# Side-chain substitutions in a minibinder against a bacterial 4-carboxymuconolactone decarboxylase

Target, 4-carboxymuconolactone decarboxylase: MIKDENDPLRERTARGVAVYAETFGVPPADLPGVFAGRVGERFAREAVLAAGGPAWNDPALDDRSRSVAVVTALICAGVRGDRLTAHLRRAVRAGLDQPALEVLTVLLSLYVGQARTSPAAEEIHHFFRTDAPTAPARSHGES

Starting binder, 91 residues: SEELEEVREKREMMMELFDVVKEVLEEEYEDKLEEVEERAEDGDGDEDEVEEEIEEIEEEYEKAMQSYHRNRRKPLKKFEEEKEEIEEQEQ

In silico complex, binder last:
């Protein structure tokens, strides 16, 4: 019943909720239902606690570097689709642009091979064609 | 039963997350109001613009809290239904 405002576990949980709400693109109020609906209550709770810890919040690593590391891990593990796209969005917000992400796939091909990195390069190229501010449908309707 | 205990544990996990979400919404509201009030005290800002900003903050908070209550009700109803089903099977 009585909780002080500086409860470390509550603060860690709140940070983790914010990380996953941003990752899924939903308001924080929607996150518990959305996340638990996808992965179950046990995983969602533990993932929120982990995301609220130093992985996403310790200033020893800045947001740009975190995004490079996370996108690298996803590409090397062969993760695609919505999970990769969500982290591409976070990477762009952290300051990575299309040339940087393309160079990243080239760099990674030296270590994990083109069979692994070519599909990721395809998804990154598609992401910037569909989510880039300069690629709205029919922006040149002069005909 | 072990099934009833499982439902109770899942409910508790979800309630912990919803409690934190509520605190986040309350803190965001308080922080936004504090920022507006501090700017109004420090500057020669237009009082009409300050009042409109405060009204927008309050409206956003009310909408967020309505969504919070609605989203919290759904899993609670789900857990109650699961509890009742298990109780019927165990009779």

The site was a helical surface of the target. It had a largely nonpolar patch (T13, A14, V17, A18, P28, A29, P32, A36 and V48) and several charged residues (R10, D30, E41, R42 and R45). The binder laid its first helix along this surface, while its second helix reached target A29, D30 and E41.

All structures and statements about binding here came from computation, not experiment. Each mutant was compared with its parent, the best design up to that point, and substitutions always refer to the binder.

## 1. E16D and V24A

The E16D/V24A mutant was predicted to bind more loosely than the parent and was not kept. In the parent, binder E16 formed a salt bridge with target R45, and binder V24 packed against target A14. The mutant could not be placed reliably on the target. Both side chains became shorter and may have fallen out of reach of their partners, but their effects could not be separated.

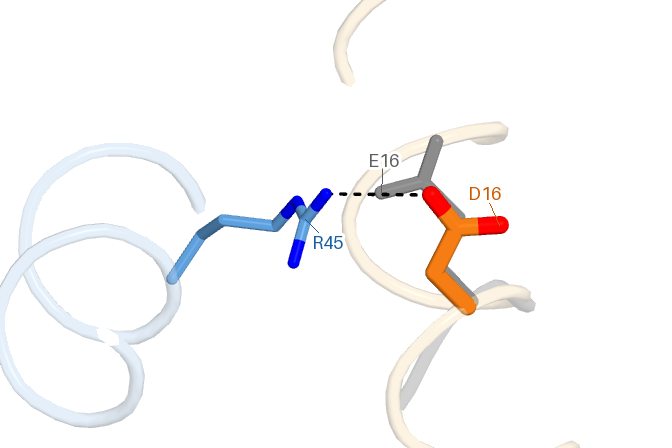
E16D near target R45, with the old side chain in gray, the new one in orange and target residues in blue. In every panel, a dashed line is a polar contact in that particular model; a bond that most other predictions lack is treated as absent in the text.

## 2. M13D, D19Y and S67I

The modelled interaction suffered with M13D, D19Y and S67I, and the parent was retained. Binder M13 had rested against target R42 and R45, binder S67 had hydrogen-bonded to target D30, and binder D19 had no steady partner. No dependable model of the complex emerged. Aspartate might seem to suit two arginines, but it offers little surface to their aliphatic stems, and isoleucine cannot replace a serine's hydrogen bond. Either loss could have contributed.

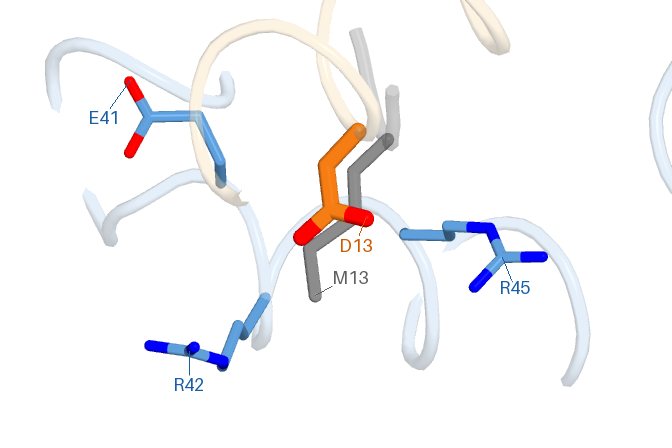
M13D beside target E41, R42 and R45.

## 3. M14L

M14L enhanced predicted binding, and this mutant became the parent. Binder L14 packed against target P32, A36 and E41, just as the methionine had, so the contacts alone did not explain the gain. Leucine is similarly hydrophobic but less flexible, and may have filled the same space with less loss of freedom.

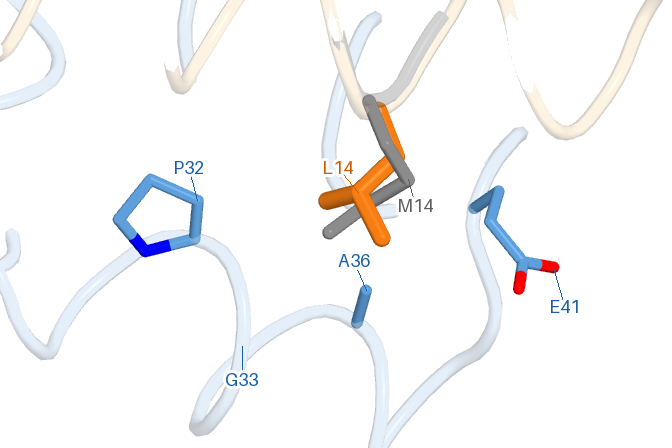
M14L among target P32, G33, A36 and E41.

## 4. F18Y, V20T and F79K

With F18Y, V20T and F79K, the complex was expected to be less stable, and the mutant was dropped. Binder Y18 stayed on target P32 and added a hydrogen bond to the backbone of target G33. Binder T20 remained against target T13 and A14, and binder K79 gained a salt bridge with target E41.

However, binder L14 lost contact with target A36 and E41, and binder N71 lost its hydrogen bond to the target A29 backbone. The new polar contacts may not have repaid these losses or the cost of placing threonine's hydroxyl on a largely nonpolar patch.

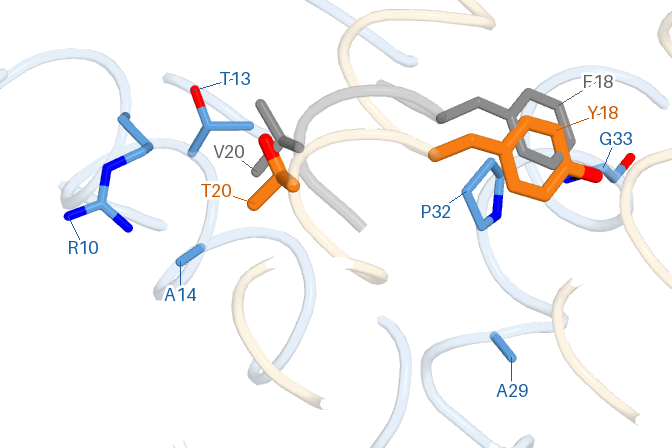
V20T and F18Y with target residues including T13, A14, P32 and G33.

## 5. G45I

Predicted affinity after G45I was about the same, so the parent stood. Binder position 45 lay in a loop, and neither glycine nor isoleucine made steady contact with the target. The added hydrophobic surface apparently had nothing on the target to cover.

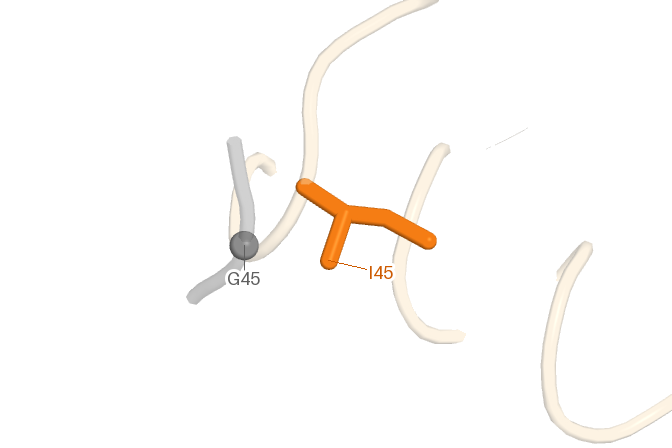
G45I, with no target residue close enough to be drawn.

## 6. V21D and E23F

With V21D and E23F, the complex was predicted to form far less readily, and neither substitution was kept. Binder V21 had sat against target V17, P28, A29 and P32, while binder E23 had packed and formed a salt bridge with target R10. The mutant's position on the target was uncertain. Burying a carboxylate among nonpolar residues is costly, which made V21D a plausible cause, although the salt bridge was removed as well.

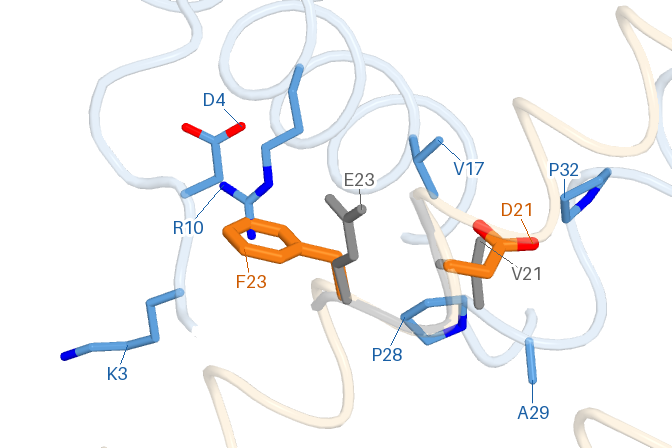
V21D and E23F laid onto the parent's pose, with target residues including R10, V17, P28, A29 and P32.

## 7. E16V, V21D and E23K

The E16V/V21D/E23K mutant was computed to bind much more loosely and was discarded. It too lacked a trustworthy bound arrangement. Besides again placing aspartate at the nonpolar patch, it removed the acidic partners of target R45 and R10 and put a positive charge beside the latter. The recurrence of V21D strengthened the suspicion against it without isolating it.

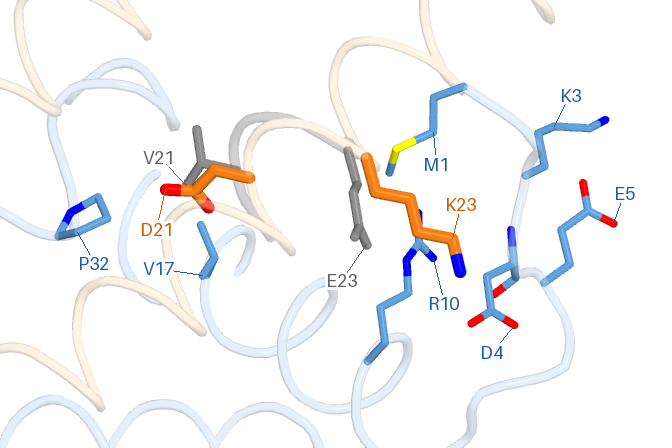
V21D and E23K superimposed on the parent's pose, with target residues including R10, V17 and P32.

## 8. K10F and N71Y

The predicted interaction suffered heavily with K10F and N71Y, and the parent stayed in place. Binder K10 had packed against target E41, and binder N71 had hydrogen-bonded to target D30 and the A29 backbone. The modelling did not settle on a credible complex. Bulky rings probably suited these polar spots poorly, since phenylalanine offers nothing to a carboxylate and tyrosine cannot reproduce the geometry of a short amide.

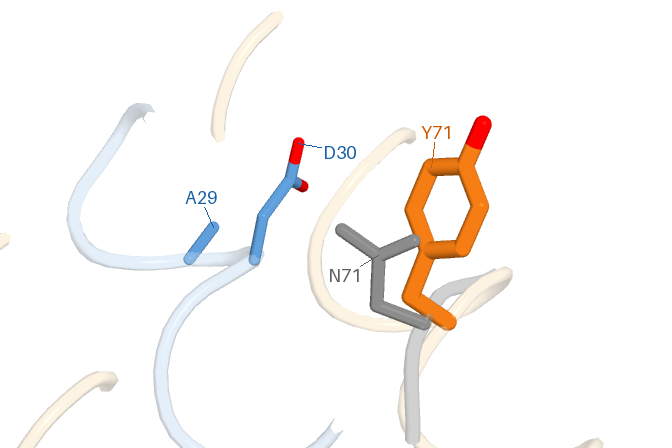
N71Y laid onto the parent's pose beside target A29 and D30.

## 9. M13I and E23F

M13I and E23F together enhanced modelled binding and were carried forward. Binder I13 preserved the methionine's packing against target E41, R42 and R45. Binder F23 still lay against target R10, though without a salt bridge. Elsewhere, binder E9 gained a salt bridge with target R42, while binder L14 lost target A36 and E41, and binder F79 largely withdrew from target E41.

The ion pair with target R10 was thus dispensable here, perhaps because an aromatic ring can also pack well on arginine. This pointed further toward V21D as the main liability in mutant 6.

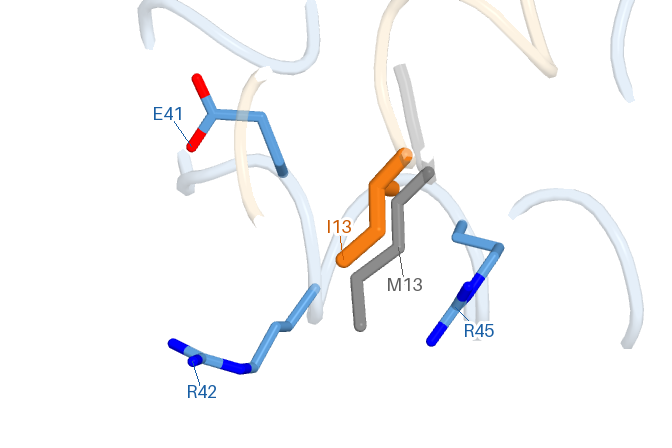
M13I against target E41, R42 and R45.

## 10. E9K and I13K

With E9K and I13K, the complex was expected to be far less stable, and the mutant was rejected. In the parent, binder E9 paired with target R42, and binder I13 packed on target E41, R42 and R45. No reliable placement was found for the mutant. Repulsion between the lysines and the arginines was a likely cause. Both charged replacements at binder position 13 had now appeared in weaker mutants, consistent with a preference for hydrophobic packing there.

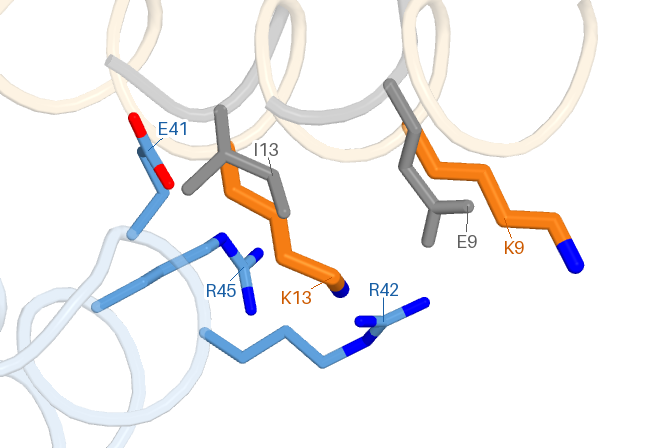
I13K and E9K near target E41, R42 and R45.

## 11. E6Y and E27H

Predicted affinity was lower after E6Y and E27H, so the parent was kept. Binder Y6 packed against target R42 but could not form the glutamate's salt bridge. Binder position 27 had no steady target contact before or after. The lost ion pair was the most evident explanation, suggesting that packing did not replace charge at binder position 6.

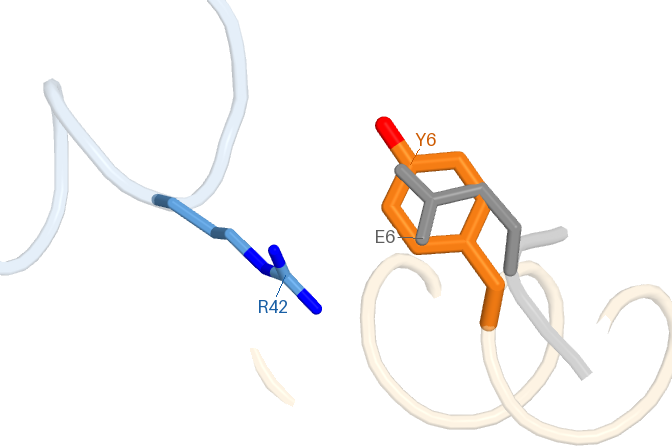
E6Y beside target R42.

## 12. F79Y

With F79Y, the complex was predicted to form about as readily as before, and the substitution was not adopted. Binder F79 had only grazed target E41, whereas the tyrosine hydrogen-bonded to it. Such a bond competes with water, which may explain why it brought no clear advantage.

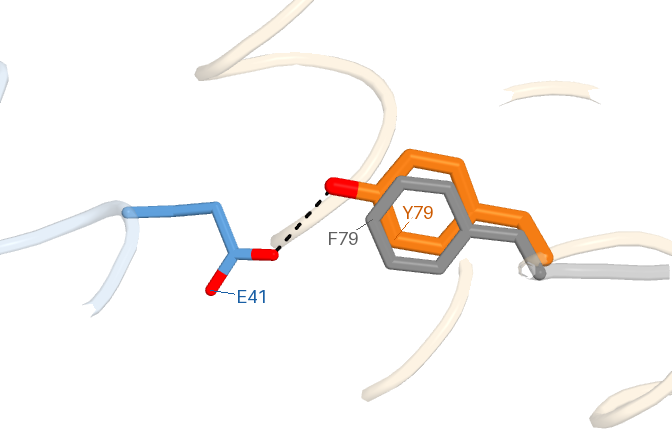
F79Y beside target E41.

## 13. E6R, E27R and N71D

The E6R/E27R/N71D mutant was modelled as a looser binder and was set aside. Binder R6 lost the salt bridge with target R42. Binder D71 placed a negative charge near target D30, where asparagine had hydrogen-bonded to that residue and to the A29 backbone, and binder S67 also lost its bond to target D30. Binder R27 gained a salt bridge with target E11, which binder F23 now touched too. These gains apparently did not offset the mismatched charges at binder positions 6 and 71.

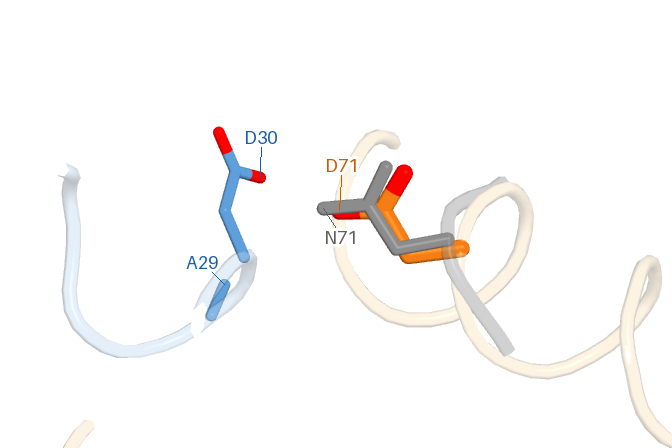
N71D near target A29 and D30.

## 14. E9T and V20H

The computed interaction suffered with E9T and V20H, and neither was retained. Binder T9 only brushed target R42, where glutamate had formed a salt bridge. Binder H20 packed on target R10 and T13, whereas valine had covered target T13 and A14. Binder F23 picked up target E11 and A14, binder V24 reached target P28, and binder S67 lost its bond to target D30. The missing ion pair, or a larger and more polar residue at position 20, could have accounted for the decline.

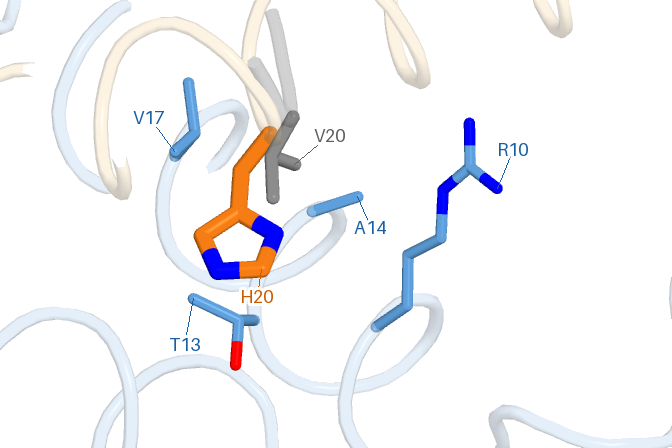
V20H among target R10, T13, A14 and V17.

## 15. L17Q and V21W

L17Q and V21W severely impaired predicted binding, leaving the parent unchanged. Binder L17 had packed on target P32 and V48, and binder V21 on target P28, A29 and P32. The mutant yielded no convincing complex. Glutamine brought a polar amide into the hydrophobic center of the interface, and tryptophan was probably too large for the space valine had occupied.

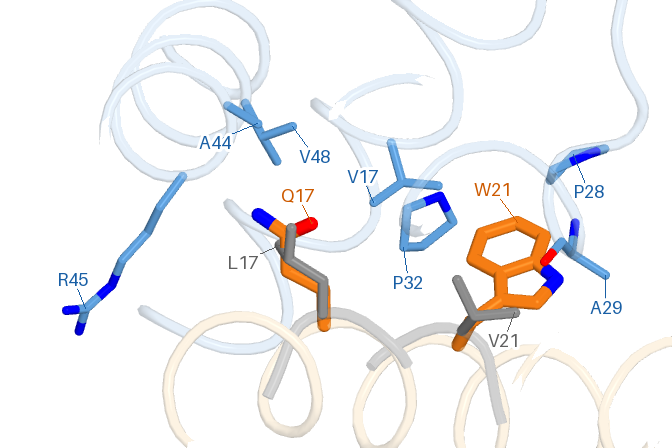
V21W and L17Q with target residues including P28, A29, P32 and V48.

## 16. E27T and E28Q

With E27T and E28Q, the complex was expected to be more stable, and this mutant became the parent. Neither binder glutamate had a steady target contact. Binder T27 still had none, and binder Q28 only skimmed target P28. Nearby, binder F23 gained packing on target A14 and binder V24 on target P28, while binder S67 lost its bond to target D30.

Removing the charges may have let this stretch settle against the nonpolar patch. However, the same shifts had appeared in mutant 14, so they did not fully explain the gain.

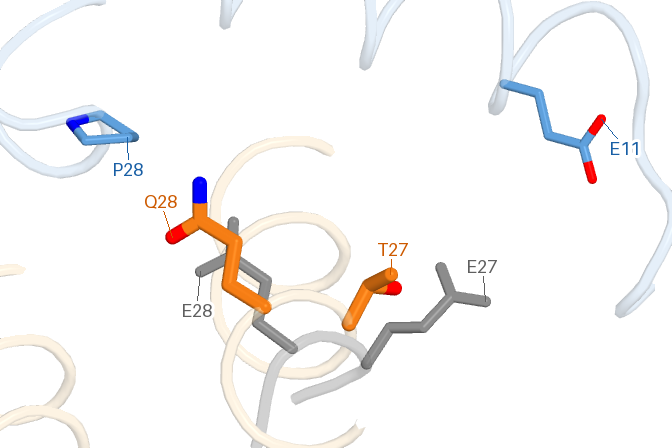
E27T and E28Q near target E11 and P28.

## 17. E6D and F18Y

Predicted affinity was higher after E6D and F18Y, and both were carried forward. Binder D6 kept the salt bridge with target R42, and binder Y18 kept the ring contact with target P32. The only new feature was a like-charge approach between binder K10 and target R42, so the contacts gave no clear reason for the improvement. The result did show that position 6 tolerated a shorter acid and that F18Y, also present in mutant 4, was not harmful in every setting.

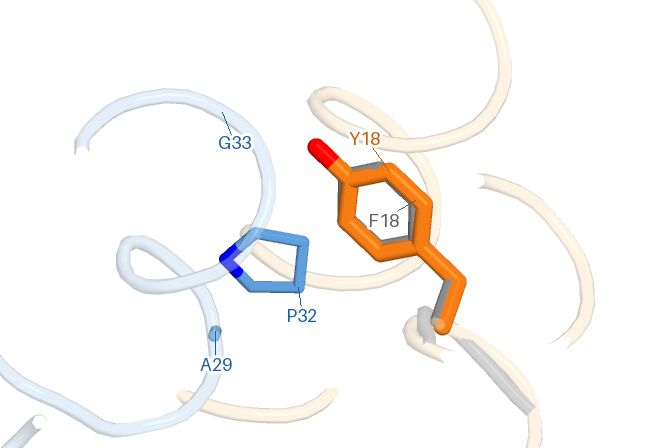
F18Y near target A29, P32 and G33.

## 18. V20A, V21A and F23I

With V20A, V21A and F23I, the complex was predicted to form more readily, and all three passed into the parent. Binder A20 still touched target T13 and A14, and binder I23 still packed on target R10 and A14. Binder A21 retained target P32 but gave up P28 and A29, while binder V24 gained target A18. Smaller nonpolar side chains may have allowed the helix to sit closer to the target, although no single substitution could be credited.

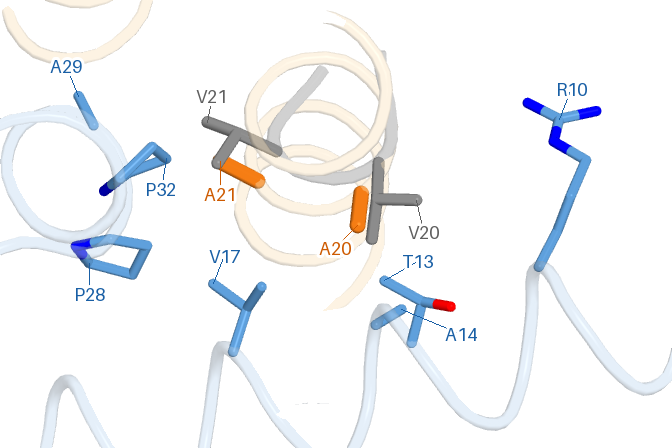
V20A and V21A facing target residues including T13, A14, P28, A29 and P32.

## 19. A21H, Q28K and A64K

The A21H/Q28K/A64K mutant was predicted to bind far more loosely and was not kept. Binder H21 touched target V17 as well as P32, but binder K28 and K64 lost their predecessors' slight contacts with target P28 and A29, respectively. Binder V24 and L25 both came away from target P28. Binder Y18 gained a hydrogen bond to target D30, while binder N71 exchanged its bond to that residue for packing. Histidine may have wedged the helix off the patch, in keeping with the other mutants carrying large or polar residues at position 21.

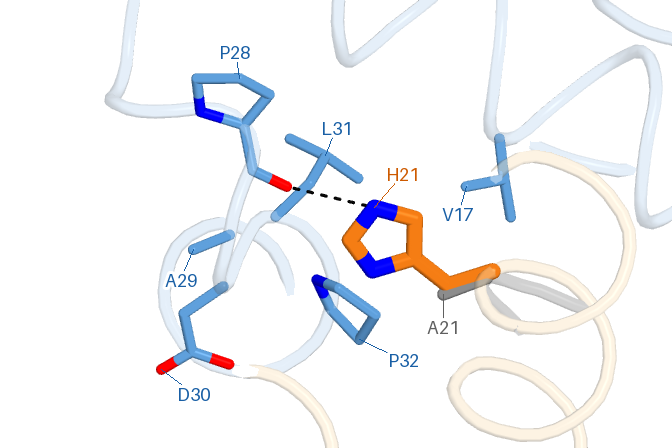
A21H among target residues including V17, P28, A29 and P32.

## Final design

Mutant 18 was the best design overall: SEELEDVREKREILMELYDAAKIVLETQYEDKLEEVEERAEDGDGDEDEVEEEIEEIEEEYEKAMQSYHRNRRKPLKKFEEEKEEIEEQEQ

Relative to the start, it carried E6D, M13I, M14L, F18Y, V20A, V21A, E23I, E27T and E28Q. It was predicted to bind far better, and its interface was modelled with confidence.

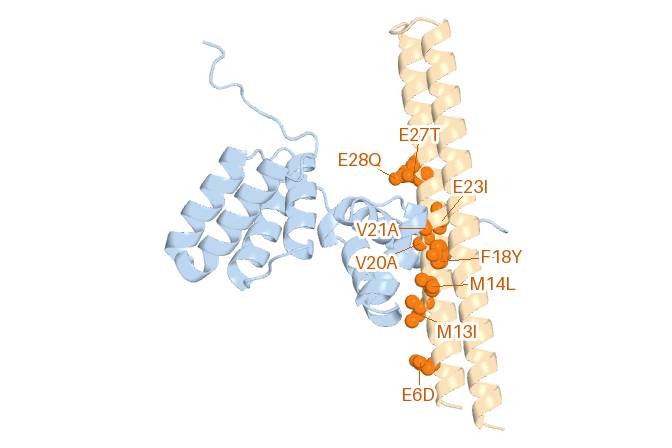
The final complex, with the target in pale blue, the binder in pale orange and side chains that differ from the start as orange spheres.

## What the predictions favored

The predictions favored a closely fitting nonpolar face on the binder's first helix. Binder L14, L17, Y18 and A21 surrounded target P32, with L17 also reaching target V48 and Y18 hydrogen-bonding to the target G33 backbone. Binder V24 covered target A14, V17, A18 and P28, joined on the last by binder L25. Small nonpolar residues suited binder positions 20 and 21, while hydrophobic residues suited positions 13 and 23, which lay against target arginines.

Around this core, the predictions favored acids at binder positions 6 and 9 for target R42, and at position 16 for target R45. Asparagine at binder position 71 supplied hydrogen bonds to target D30 and the A29 backbone, and neutral residues were favored at positions 27 and 28.

The features to avoid were bulky or polar residues at binder positions 20 and 21, charge at position 13, positive residues facing target R42 and an acid facing target D30. Most were tested alongside other substitutions, so these preferences remained inferences. An added hydrogen bond or salt bridge did not by itself ensure better predicted binding.